# Shaping a minibinder against a tRNA deaminase

Our target is the tRNA-specific adenosine deaminase of *Buchnera aphidicola* subsp. *Schizaphis graminum*.

Target sequence: MKSNRDSYWMKIALKYAYYAEENGEVPIGAILVFQEKIIGTGWNSVISQNDSTAHAEIIALREAGRNIKNYRLVNTTLYVTLQPCMMCCGAIINSRIKRLVFGASYKDLKKNPFLKKIFINLEKNKLKIKKHIMRNECAKILSNFFKNKRF

Starting binder: MTPLEEAFLNTLFALHALLMDDEVTDHEEDLLIPAYRRVKRYVLRNQITARTAREVIRQLRAIIADGGVSERVKGPLRRMVRALQ

Modelled complex:
Amino acid sequence: MKSNRDSYWMKIALKYAYYAEENGEVPIGAILVFQEKIIGTGWNSVISQNDSTAHAEIIALREAGRNIKNYRLVNTTLYVTLQPCMMCCGAIINSRIKRLVFGASYKDLKKNPFLKKIFINLEKNKLKIKKHIMRNECAKILSNFFKNKRF
Amino acid sequence: MTPLEEAFLNTLFALHALLMDDEVTDHEEDLLIPAYRRVKRYVLRNQITARTAREVIRQLRAIIADGGVSERVKGPLRRMVRALQ
Repeated sequence: MKSNRDSYWMKIALKYAYYAEENGEVPIGAILVFQEKIIGTGWNSVISQNDSTAHAEIIALREAGRNIKNYRLVNTTLYVTLQPCMMCCGAIINSRIKRLVFGASYKDLKKNPFLKKIFINLEKNKLKIKKHIMRNECAKILSNFFKNKRF
Repeated sequence: MTPLEEAFLNTLFALHALLMDDEVTDHEEDLLIPAYRRVKRYVLRNQITARTAREVIRQLRAIIADGGVSERVKGPLRRMVRALQ
């Protein structure tokens, strides 16, 4: 089933979130998959790269573009452990990916009507979105990080 | 991803979930933290092998055998052991 394969890929994205945590970053991971192959990987690197745009999604999309030598990432699926922010939604549009799969939602994002409208427009423009794959696991690493639990 | 690698990831996520469980006691936490750190280290350093799986299994079994550990904790640990074998 498609959601069973989505959990398989999300586990790998979540591994990259643990890499981010180990490096003192907000623990978010992402992978881009084409035909059952990972063509891009990323984890949040804002602090380590001194780059406010170095989100997991951006890094994964850039790596994928380099790997296939094409900025159009058609027929790919992006897996990310947290719902994309406004900036990353723009990158997703420009990359022409087919599917977006995310794990956890930001609890405060329900209070952001602009982001809500962006997600509505993404689906209207043929992006397939699947939510809450491994939601609990993705949320737990974020909760651990923000509560400063060190284990 | 190999089946053993997937088992290690599932073990990592499950140990993390136990440590976030408010009903886990201080004693249980003291036993679980070293296991969580060991599995996390093996995953992040790409040290997923039959040997490291046996090391993790041995540690989880020691926790299962502890008289101060509840079935709430032992159940998930037994599932991890089975998956790692």

No experiment stands behind what follows; every structure and binding outcome is a computed prediction.

## Step 1: F13V/M20N/Y36I/V43L

Let's begin with four binder mutations. On helix 1, Phe13 lies against the target's Lys11, Leu14, Tyr18 and Met134, and Met20 against its Ser143, Asn144 and Phe151. On helix 2, Tyr36 meets target Phe151, and Val43 meets target Lys15.

What these mutations do to predicted binding is weaken it greatly. The binder can no longer be placed reliably. Losing large hydrophobic side chains may be responsible, though we can't single one out. The starting design remains our parent, the one we build on.

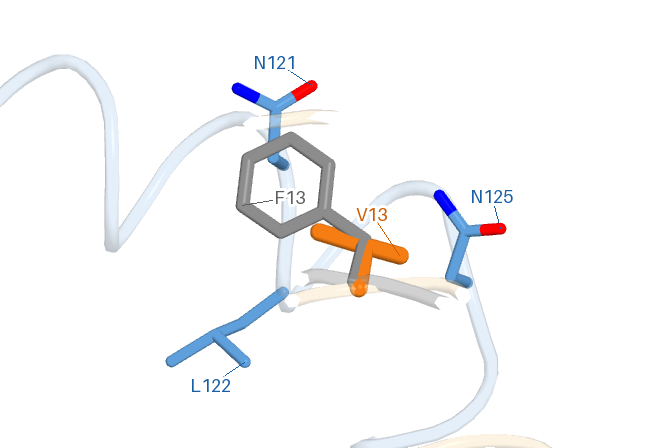
F13V near target Asn121, Leu122 and Asn125, with the parent overlaid on the new pose, the old side chain gray, the new one orange and target residues blue. Each close-up shows one of several predicted models, with close polar atoms joined by dashes; the text goes by what most predictions agree on, which may be fewer bonds.

## Step 2: N10D/L19A/M20A/E55R

The binder's Asn10 hydrogen-bonds to target Lys11. Leu19 and Met20 both touch target Phe151, with Met20 also reaching Ser143 and Asn144. Glu55 has no lasting contact.

Predicted affinity for this variant goes up sharply, and it becomes the parent. Asp10 now forms a salt bridge with Lys11. Both alanines still touch Phe151, and target Lys149 gains backbone hydrogen bonds with binder His16 and Ala20, plus a salt bridge with Asp22. Binder Arg37 bonds to Phe151's backbone. Perhaps smaller side chains let the target's tail settle closer, though the new charge at position 10 could matter as much.

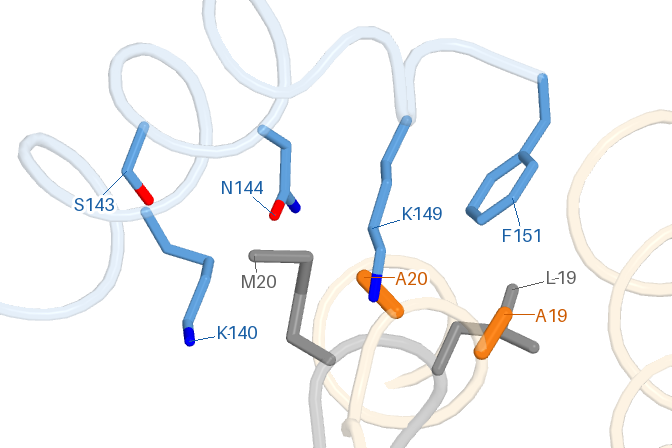
M20A and L19A with target Lys140, Ser143, Asn144, Lys149 and Phe151.

## Step 3: F13N/H16L/A20V/R51E

Now we change Phe13, in its patch around target Leu14, together with His16, which hydrogen-bonds to target Tyr18, Asn144 and the Lys149 backbone. Ala20 touches the target's tail, while Arg51 sits outside the interface.

These mutations likely make a looser binder than the parent. Asn13 hydrogen-bonds to Tyr18 and touches target Glu137, but gives up the old packing. Leu16 fills its site without hydrogen bonds, and Val20 loses Lys149. Plausibly, we have put a polar group where a greasy one belongs, and the reverse.

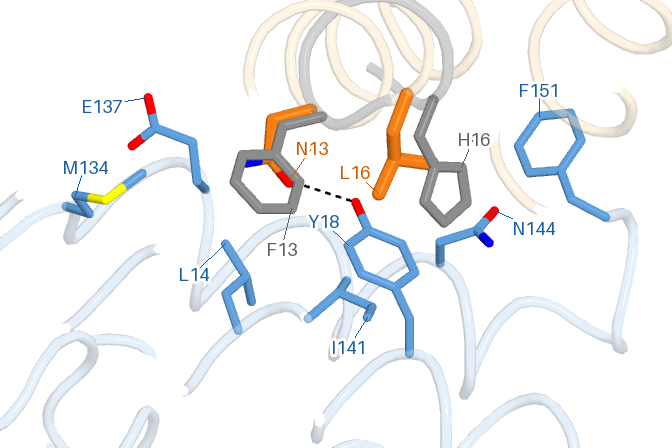
H16L and F13N with target Leu14, Tyr18, Met134, Glu137 and Asn144.

## Step 4: F13A/A20Y/Y36F

Alongside Phe13, we mutate Ala20, which touches target Lys149 and Phe151, and Tyr36, which touches target Tyr18 and Phe151.

Introducing these mutations decreases computed affinity substantially. Ala13 reaches only target Glu137, and Tyr20 engages target Lys140 and Asn144. Notice that binder positions 16, 19, 20 and 36 all lose Phe151. This suggests too little bulk at 13 and too much at 20.

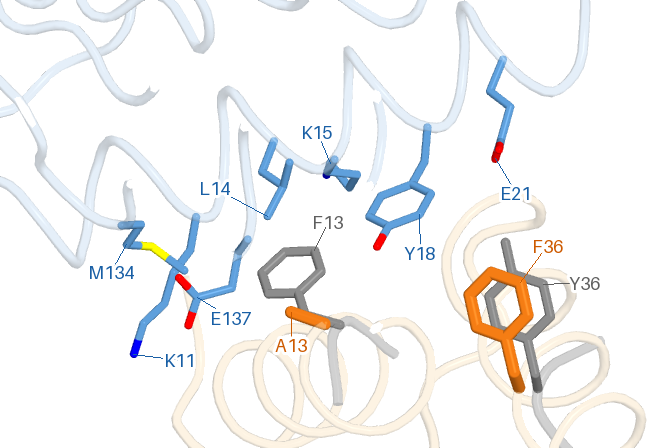
F13A and Y36F with target Lys11, Leu14, Tyr18, Met134 and Glu137.

## Step 5: T2S/D30R/R79A

The binder's Thr2, Asp30 and Arg79 lie in the opening loop, helix 2 and helix 4. None holds a steady contact with the target.

When these mutations enter the parent, modelled binding improves slightly, so we carry them forward. The new residues also stay out of contact. Binder His16 regains packing with target Ile141, while it and Ala20 let go of target Lys149. The contacts don't explain this small gain.

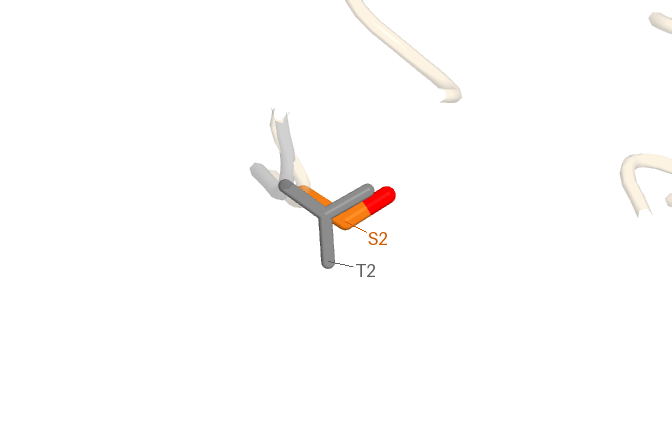
T2S, with no target residue near enough to draw.

## Step 6: I48T/G75A/L77A

Next come binder Ile48, in a loop, and Gly75 and Leu77, in helix 4, all without persistent target contacts.

What this set does to expected binding is weaken it. The replacements remain off the interface, where packing shifts modestly. Shortening Leu77 might loosen the binder's own fold, but that is a guess.

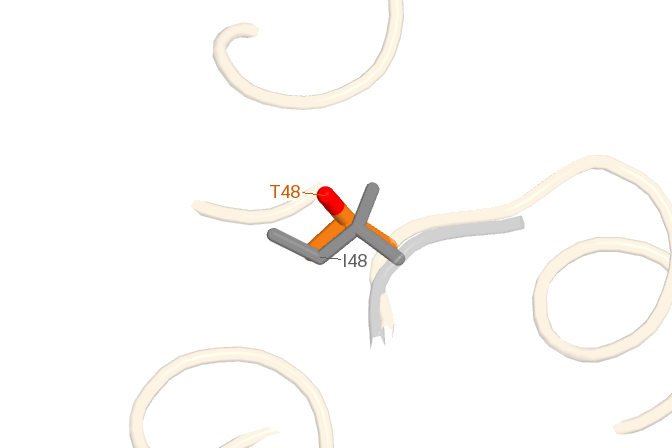
I48T, with no target residue in drawing range.

## Step 7: M1L/E5Q/E29Y

The binder's Met1 rests on target Tyr8, Lys11 and Ile12. Glu5 forms a salt bridge with target Lys15, and Glu29 just grazes target Arg150.

Predicted affinity for the variant goes down. Leu1 keeps Tyr8 and Ile12, and Tyr29 finds target Phe151, but Gln5 loses Lys15. Binder His16 also loses its hydrogen bonds to target Tyr18 and Asn144. The added packing apparently can't repay those polar losses.

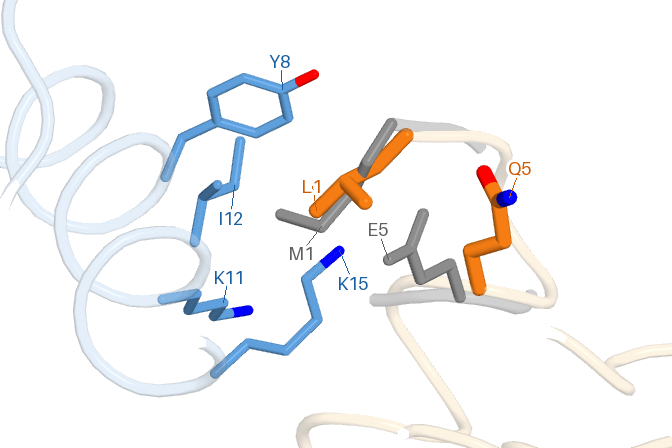
M1L and E5Q with target Tyr8, Lys11, Ile12 and Lys15.

## Step 8: F13L/H16F/V81A

We return to binder Phe13 and His16, which both lean on target Tyr18, and add Val81, which lies outside the interface.

The result is likely a looser binder than the parent. Leu13 retains target Lys11, Leu14 and Tyr18 but misses Met134. Phe16 packs broadly, yet its ring cannot make histidine's hydrogen bonds. Being hydrophobic may not be enough at these positions, although V81A could also contribute.

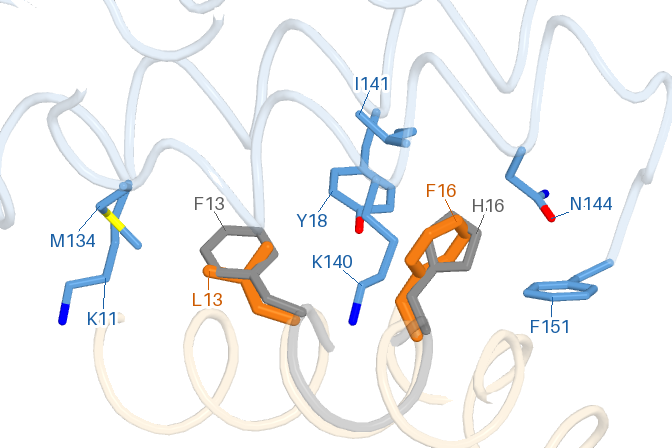
H16F and F13L with target Tyr18, Met134, Ile141, Asn144 and Phe151.

## Step 9: D10E/F13V/A20H/K40M

Binder Asp10 pairs with target Lys11, and binder Lys40 with target Glu21 and Glu22. We mutate both, along with Phe13 in its hydrophobic patch and Ala20 beside target Phe151.

Introducing this set cuts predicted affinity severely, leaving no trustworthy pose to inspect. Methionine cannot form salt bridges and valine has far less reach than phenylalanine, so either may be involved.

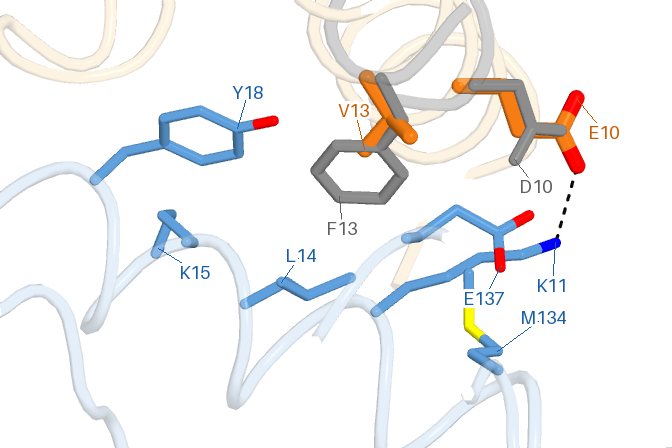
F13V and D10E with target Lys11, Leu14, Tyr18 and Met134.

## Step 10: L12F/Y36R/L44M

All three of these binder residues touch target Tyr18. Leu44 also meets target Tyr19 and Glu22, with a backbone hydrogen bond to Tyr19.

When we put these mutations into the parent, computed binding declines steeply, and the binder's placement becomes uncertain. One reading is that the packing around Tyr18 has little tolerance for added bulk or charge.

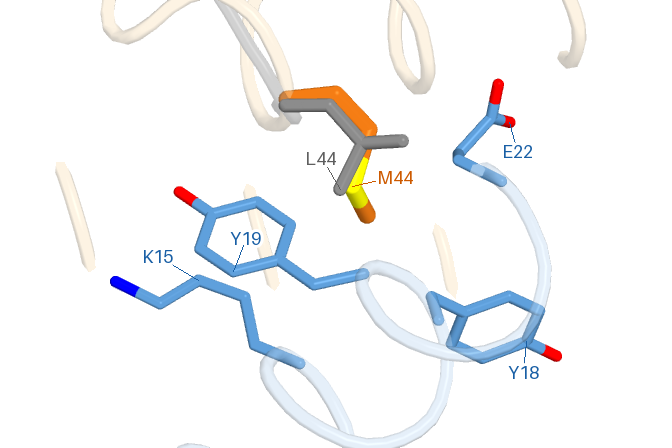
L44M with target Lys15, Tyr18, Tyr19 and Glu22.

## Step 11: A19L/E23G/I48T

Here Ala19, touching target Phe151, reverts to leucine. The binder's loop residues Glu23 and Ile48 have no stable partners on the target.

What the trio does to modelled binding is weaken it. Leu19 still touches Phe151, but neighboring Ala20 loses it, and binder Lys40 loses target Glu21. That fits a preference for a small residue at 19, though glycine might also make its loop too flexible.

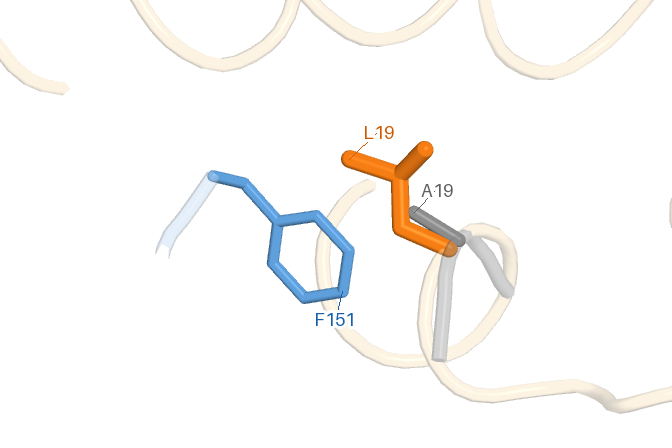
A19L with target Phe151.

## Step 12: L9Q/F13D/H16W/K40Y

Binder Leu9 lies along target Lys11 and Lys15. It changes together with Phe13 and His16, both against target Tyr18, and Lys40, the partner of target Glu21 and Glu22.

Predicted affinity for this variant falls a long way. Without a dependable pose, we can only reason from chemistry: aspartate is costly to bury in a hydrophobic patch, and tyrosine lacks lysine's positive charge.

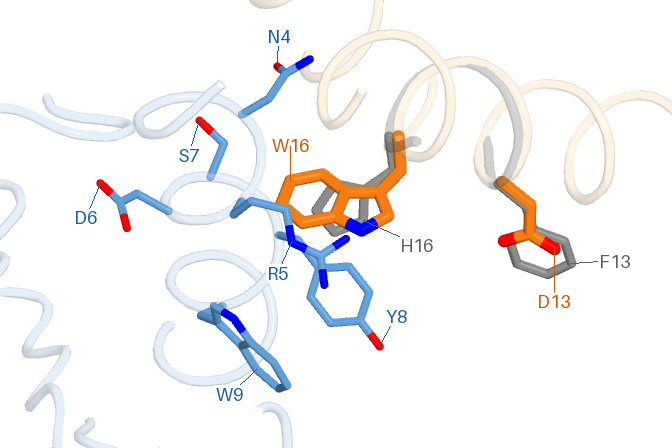
H16W and F13D near target residues Asn4 through Trp9, with the parent overlaid on the new pose.

## Step 13: H16W/A17E/A20Q

In the parent, His16 hydrogen-bonds to target Tyr18 and Asn144, Ala17 brushes target Lys140, and Ala20 touches target Phe151.

These mutations are expected to make a much looser binder. Glu17 gains a salt bridge to Lys140 and Gln20 keeps Phe151, but Trp16 loses the hydrogen bonds and the packing against Tyr18. With Phe13 unchanged, this points toward His16 mattering in its own right, without isolating it.

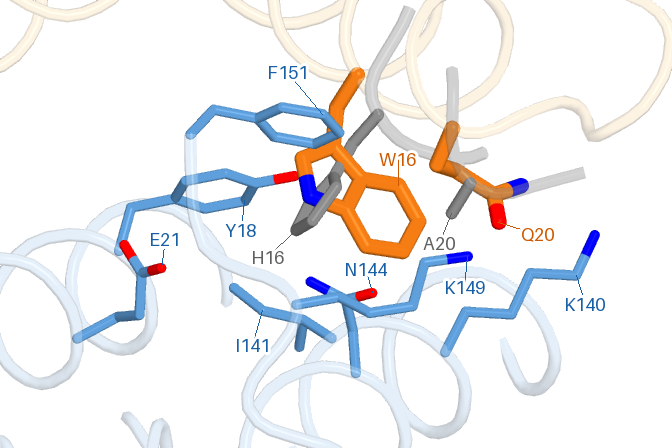
H16W and A20Q with target Tyr18, Lys140, Asn144 and Phe151.

## Step 14: E29R/I48T/R51E

Binder Glu29, on helix 2, only skims target Arg150. Ile48 and Arg51 make no sustained contact.

Introducing these mutations increases predicted affinity, and we keep them. None of the new residues steadily touches the target, and binder His16 loses packing with target Asn144 while keeping that hydrogen bond. The contacts offer no explanation. Notice that I48T also appears in two losing sets, so a group's outcome says little about each member.

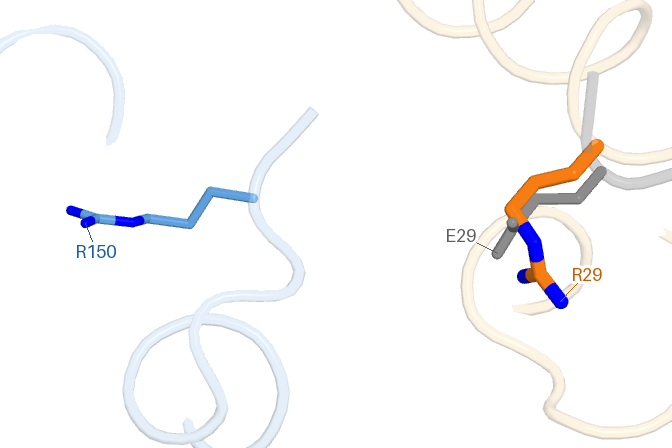
E29R with target Arg150.

## What this target wants

Our best design combines steps 2, 5 and 14, and is predicted to bind far better than the start.

Final binder: MSPLEEAFLDTLFALHALAADDEVTDHERRLLIPAYRRVKRYVLRNQTTAETARRVIRQLRAIIADGGVSERVKGPLRAMVRALQ

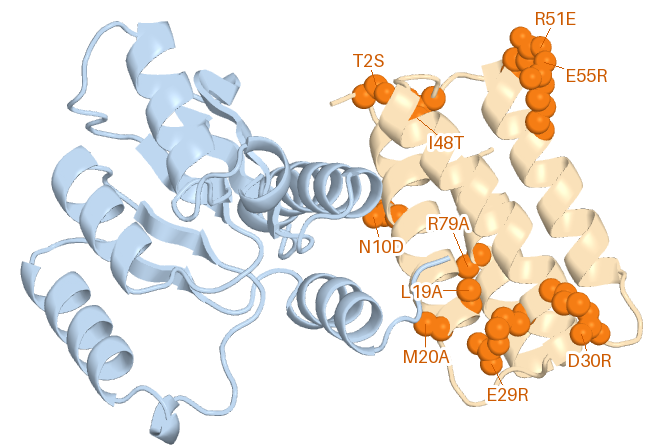
The final complex, with the target pale blue, the binder pale orange and side chains that differ from the start as orange spheres.

The predictions favor phenylalanine at binder position 13, covering target Leu14, Tyr18 and Met134, and histidine at 16, hydrogen-bonding to target Tyr18 and Asn144. Every variant replacing either fares worse, though always with other mutations present. Binder Leu12, Tyr36 and Leu44 complete the hydrophobic packing around Tyr18.

Around that center, they favor matching charges: acidic binder residues at 5, 6 and 10 facing target Lys15 and Lys11, and lysine at 40 facing target Glu21 and Glu22. At binder positions 19 and 20, they favor alanines, which seem to leave room for target Phe151.

So the predictions advise against shrinking the ring at 13, trading the hydrogen bonds at 16 for bulk, neutralizing the salt bridges, or crowding the target's tail.